Client: Which surface of the target does my binder cover? The target is a Toll/interleukin-1 receptor domain-containing protein from Pseudonocardiaceae, and the design is an 85-residue minibinder.

Target sequence: MRRIFLSYRIKDSVHATAAIAGLLAQHYGQDNVFRDRDSLPLGSVYPRRIRRELERADVVLAVIGPSWLTIKNRNGVRCLDDERDWVRTELRMAFEREMQVVPVLLDDTKLPDRALLPADIELLSLSMYWQVRHRTFESDVRGLIAELEGRPGTPPAESGPVQHNTATSGGNVYANQGGGDFTIHLNHGKPDERS

Starting binder: RRSGGFNIPGMDDEEEYEALMERLEELVAEFMERFGGLSEDVQVRLLVDFFLERSPEAFELYLIVAVNSGRARLARRILEAKRAR

Predicted structure:
Amino acid sequence: MRRIFLSYRIKDSVHATAAIAGLLAQHYGQDNVFRDRDSLPLGSVYPRRIRRELERADVVLAVIGPSWLTIKNRNGVRCLDDERDWVRTELRMAFEREMQVVPVLLDDTKLPDRALLPADIELLSLSMYWQVRHRTFESDVRGLIAELEGRPGTPPAESGPVQHNTATSGGNVYANQGGGDFTIHLNHGKPDERS
Amino acid sequence: RRSGGFNIPGMDDEEEYEALMERLEELVAEFMERFGGLSEDVQVRLLVDFFLERSPEAFELYLIVAVNSGRARLARRILEAKRAR
């Protein structure tokens, strides 16, 4: 039974993350989808509880919306530039534990450039990602679930053209972890799906 | 597939393409087997000393594969070694 840790920034994506969590919970069960529903007070026991949930997780979904990269704290400093930032801490721990980390890019959000990330989470820029668009929200999340389970999405036709996607474009990226094969497919010339 | 003595425009290119693909598959397989047998320290050194300069695309691809196949610590070591140059 797969356990999901949703990493997100409340001011960036609280509503989209809640909707994603709901669809994930329908498949995985509510007890297997962890999401920090509220901001914790500074100095709280966040590291202990969140660390425990992260240690139990099989995959971390990093939900990245339009302001994830740029949100500033009350001191005018970018949140990601604060070493104590909780989202930064979650991702650093996930990479240190060699967990599967999947950026979930909302709508037109791009995977952050490595140069814009602090070094302890720069590997996020190299992570294979999934796009969730508001117009096709439910099918995009169901496709993510299928990909996490090692099954291809539901293609229009299985006898149709082979579709290739890149990690750096807005298309879907196919990668299996665990007991399946690992394959990277690159699209030349187009970021979008082929007809 | 080619028969006879005359070259048809585009035909030699198809035969050459197939031959190059077969050759590349052989070279890649041999490289991956030998590279995979190296210690991580030597793998990192080879990636940084050779591939970073000669094929940044292959260097980046290897990092992506490492991160997404549960080898994030190796990917970090490679990036740290790159910065130390």

Consultant: It covers a hydrophobic patch around target L123 and L126, bordered by F95 and the charged E98, R114 and E122, mainly using its third and fourth helices. All structures and effects on binding here are computed predictions, not measurements. Each variant is built on and compared with the reference, the best design so far.

Client: What does S3R do in the binder's N-terminal loop?

Consultant: It comes out about level in the prediction, so the start remains the reference. Neither serine nor arginine holds a steady target contact. The pose shifts, and binder N68 loses its packing against target F182.

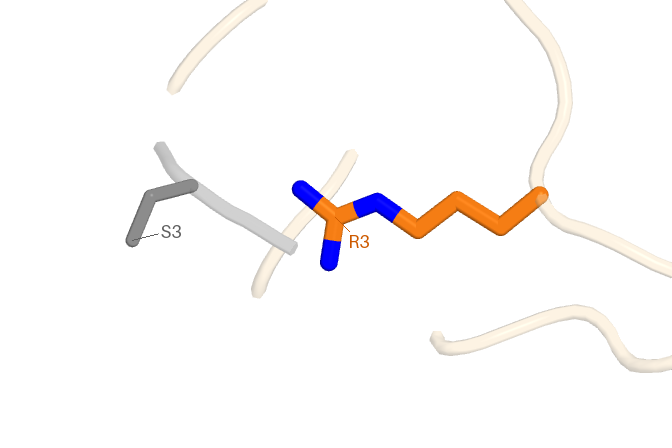
S3R, with the old binder overlaid on the new pose and no target residue near enough to draw; close-ups show old side chains in gray, new ones in orange and target residues in blue. These views use one predicted model apiece and draw its polar contacts as dashes; the text counts only contacts that most of the models share.

Client: And S3R together with I64Q in helix 3?

Consultant: That pair outperforms the start in silico and becomes the reference. Q64 rests against target L126, as isoleucine did, but the pose shifts and the binder's loop engages. R3 packs against target W130, makes a backbone hydrogen bond with Q131 and forms a salt bridge with D140, despite the nearby positive R133. Binder G5 bonds to the backbone of target Y129 and binder F6 meets target M128, while binder A75 loosens from target L123. Since S3R alone is neutral, I64Q makes the difference in this background, though its own contacts don't explain how.

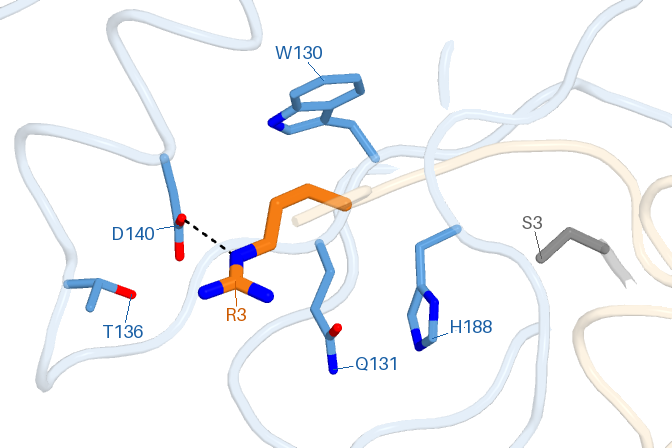
S3R with target W130, Q131 and D140, the old binder overlaid on the new pose.

Client: What about G5Y in the same loop?

Consultant: The prediction is roughly a tie, and glycine stays. Tyrosine lies against target M128 and Y129 but gives up the backbone bond to Y129, and binder R3 loses its links to target Q131 and D140. The new packing may just offset those losses.

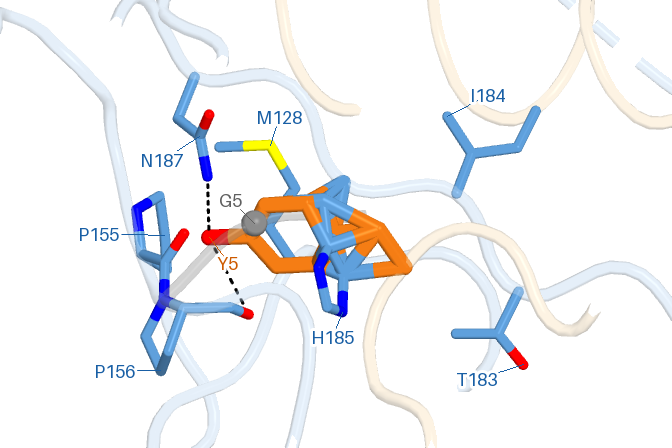
G5Y with target residues including M128 and I184, the old binder overlaid on the new pose.

Client: How does G4N fare when paired with A72F in helix 4?

Consultant: It comes out far behind in the prediction. N4 loses glycine's light touch on target Y129 and W130. F72 keeps alanine's contacts with target F95 and E98 and adds L123, but binder R3 parts from target Q131 and D140, and binder F6 from target M128. The loosened loop may be the cost, though neither substitution can be singled out.

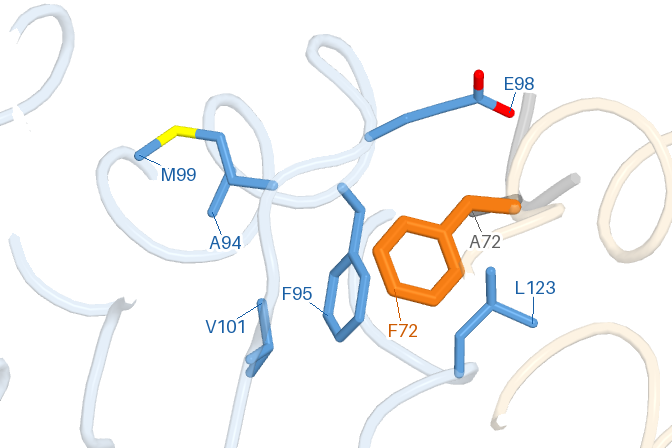
A72F with target F95, E98 and L123.

Client: What about R1K at the N-terminus with N68H in helix 3?

Consultant: This variant underperforms heavily in silico and adopts a different pose. Position 1 has no stable contact either way. Binder N68 hydrogen-bonds to the backbone of target L126 and M128, whereas histidine keeps the packing but loses the M128 bond. That makes N68H the likelier cause, although it isn't tested alone.

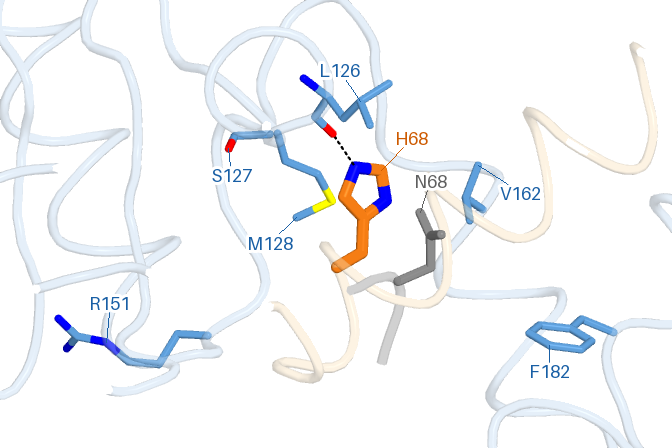
N68H with target L126, S127 and M128.

Client: And G70A, between helices 3 and 4?

Consultant: The prediction puts it far behind. G70 only grazes target E98, and with alanine the binder cannot be placed with confidence. Glycine allows backbone angles that other residues resist, so this turn may depend on it.

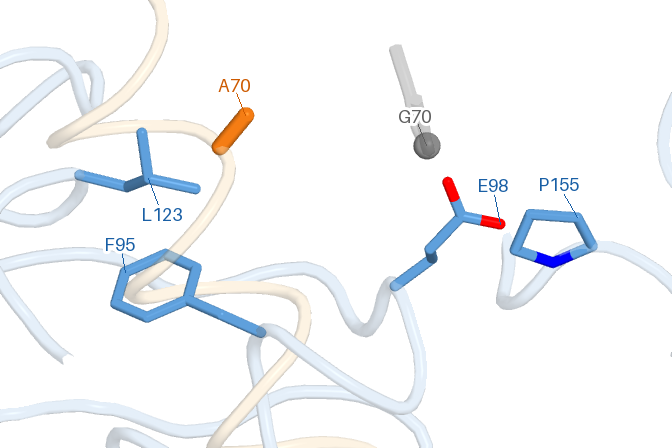
G70A overlaid on the reference pose, with target F95, E98 and L123.

Client: What happens with E60K in helix 3?

Consultant: It underperforms the reference in silico. E60 forms a salt bridge with target R114, while lysine lies against target L126 in a different pose. Losing the negative partner for that arginine plausibly explains the drop.

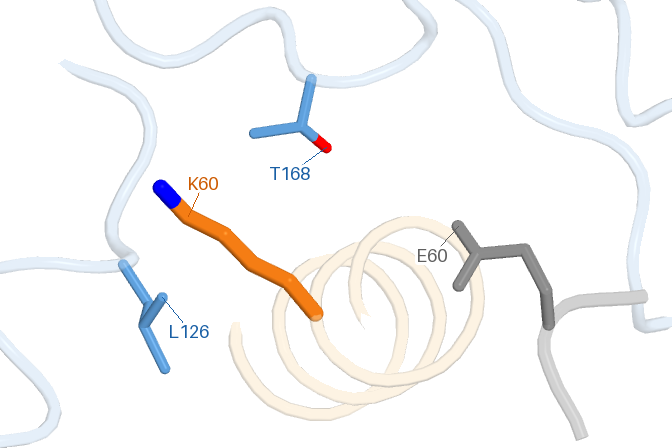
E60K with target L126 and T168, the old binder overlaid on the new pose.

Client: How about N68D?

Consultant: It falls far behind in the prediction. The pose changes, and aspartate only brushes target L126 and M128, without the hydrogen bonds. Asparagine's amide can both donate and accept, whereas charged aspartate only accepts. Together with the histidine variant, this suggests that the target backbone here needs both the amide's chemistry and its shape.

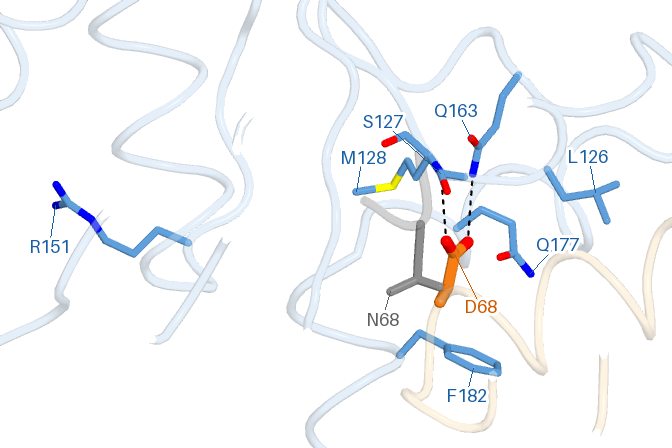
N68D with target L126, S127 and M128.

Client: And D12Q in the N-terminal loop with L63F in helix 3?

Consultant: Together they underperform by a wide margin in silico, and no reliable pose emerges. In the reference, D12 has no lasting target contact and L63 sits against target L126. A rigid ring may fit poorly there, but the two effects can't be separated.

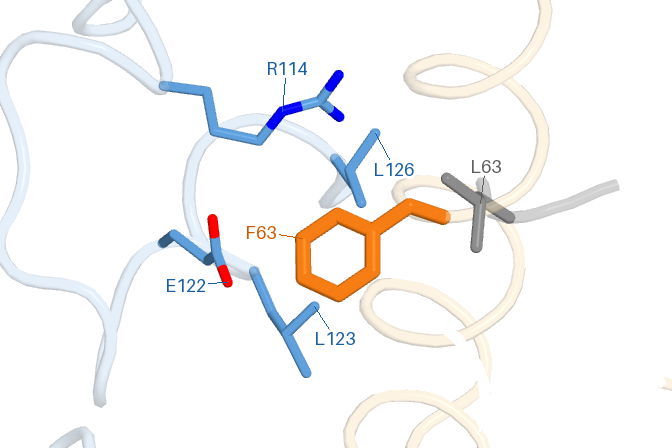
L63F overlaid on the reference pose, with target R114, E122, L123 and L126.

Client: What does Q64A do alongside L79F in helix 4?

Consultant: The pair lands far behind in the prediction. Alanine retains little of glutamine's packing against target L126. F79 keeps leucine's contacts with target R114 and E122 and adds L123 and L126, but in a different pose. Either the lost packing or the added bulk could be responsible.

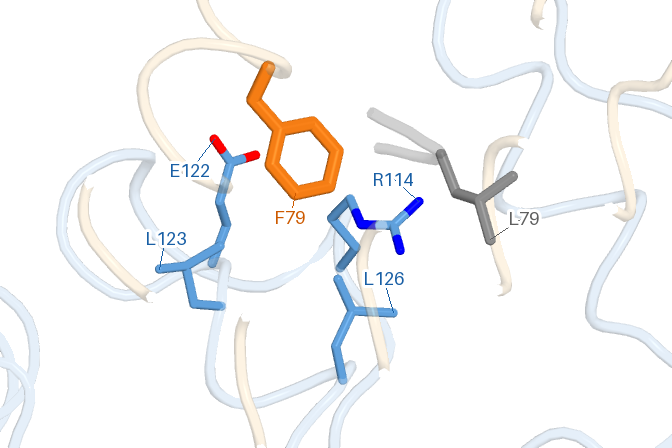
L79F with target R114, E122, L123 and L126, the old binder overlaid on the new pose.

Client: What about G5R?

Consultant: It about matches the reference in silico and isn't kept. Arginine preserves the backbone bond to target Y129 and also packs against that residue. As with G5Y, binder R3 loses target Q131 and D140, so a large side chain here seems to trade one set of contacts for another.

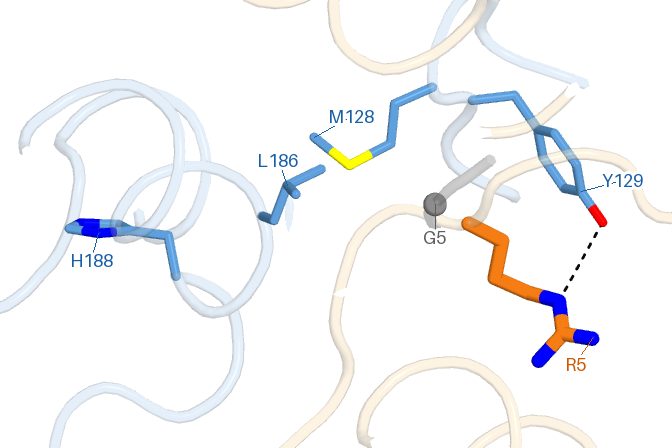
G5R with target M128, Y129, L186 and H188.

Client: And G4F?

Consultant: It comes out ahead in the prediction and becomes the reference. Where glycine only skimmed target Y129 and W130, phenylalanine packs against both, plus V102, M128 and E147. Covering this largely hydrophobic surface with a ring probably outweighs the loss of binder R3's backbone bond to target Q131 as the pose shifts.

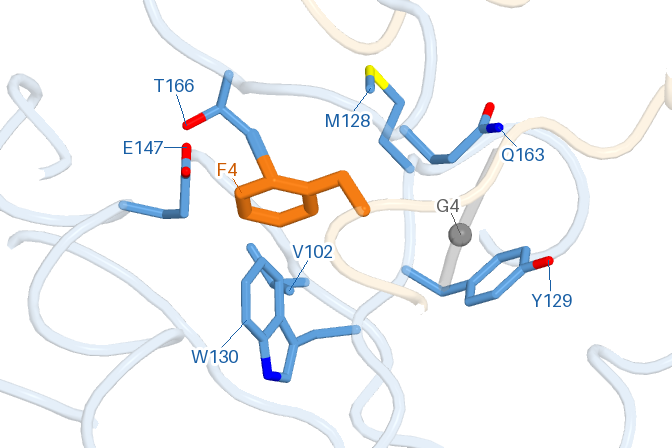
G4F with target V102, M128, Y129, W130 and E147.

Client: How does A72P fare?

Consultant: In silico, it underperforms severely. Proline still touches target E98 but loses alanine's packing against F95 and its backbone bond to E98. Binder R73 loses its backbone bond to E98 too, and binder F4 slips off target V102 and E147. Proline has no backbone NH, so it likely disrupts the way the start of helix 4 receives the E98 carboxylate.

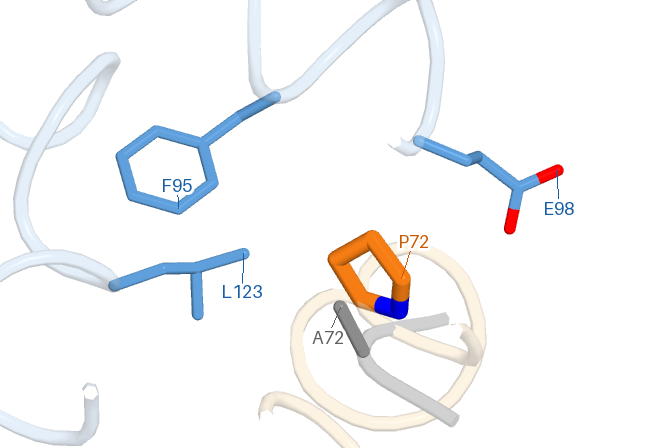
A72P with target F95, E98 and L123.

Client: What about S69A at the end of helix 3?

Consultant: The predicted outcome is essentially unchanged, so serine stays. It has no steady target contact, and alanine only grazes target Y174. Binder R3 regains its bond to target Q131 while binder F4 loses target V102 and E147, perhaps an even exchange.

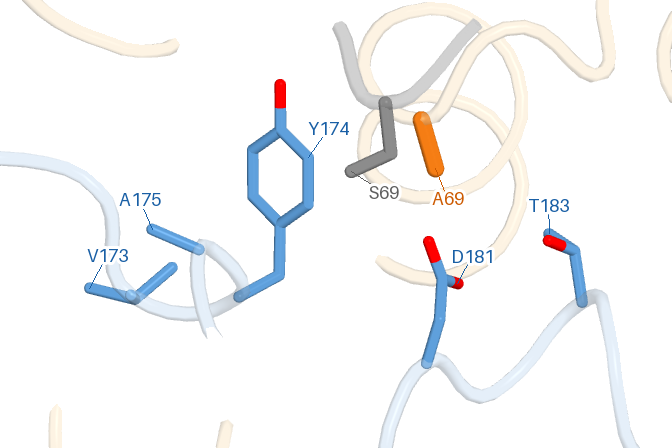
S69A with target V173, Y174 and A175.

Client: And A75Q in helix 4?

Consultant: That variant ends up far behind in the prediction, with no dependable pose. A75 sits just within reach of target L123, so a longer, polar side chain may lack room beside that leucine.

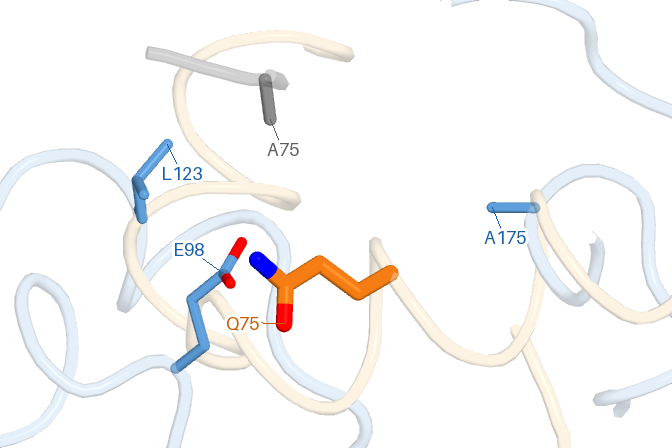
A75Q overlaid on the reference pose, with target E98, L123 and A175.

Client: Which design is best overall?

Consultant: The one carrying S3R, G4F and I64Q. It far outperforms the start in silico, and its interface is confidently predicted.

Final binder: RRRFGFNIPGMDDEEEYEALMERLEELVAEFMERFGGLSEDVQVRLLVDFFLERSPEAFELYLQVAVNSGRARLARRILEAKRAR

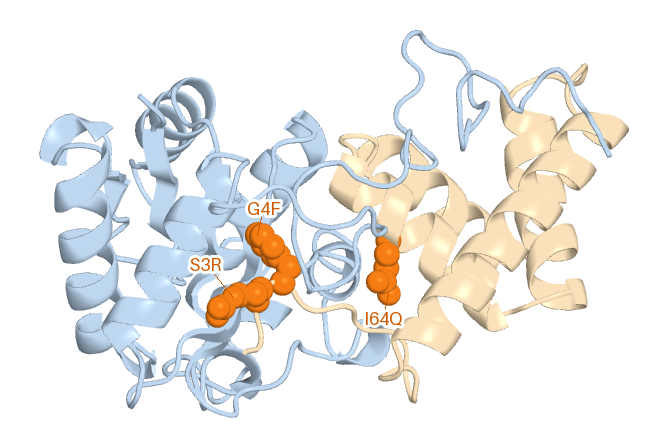
The final complex, with the target in pale blue, the binder in pale orange and side chains that differ from the start as orange spheres.

Client: So what does this target want from a binder?

Consultant: The predictions favor medium-sized side chains over target L123 and L126, supplied by binder L63, Q64 and V67, with the N68 amide bonding to the adjacent target backbone. Around them, they favor complementary charges: binder E60, R73 and R83 pair with target R114, E98 and E122, respectively. They also favor an N-terminal loop lying along target M128 to Q131, with an aromatic ring at binder position 4. Binder helix 2 covers target F182, though no variant tests it.

The modelled interface does best with glycine at binder position 70 and alanine at 72 and 75. It argues against lysine at 60, aspartate at 68 and proline at 72. Histidine at 68 and phenylalanine at 63, 72 or 79 also look unfavorable, although each appears only alongside another substitution.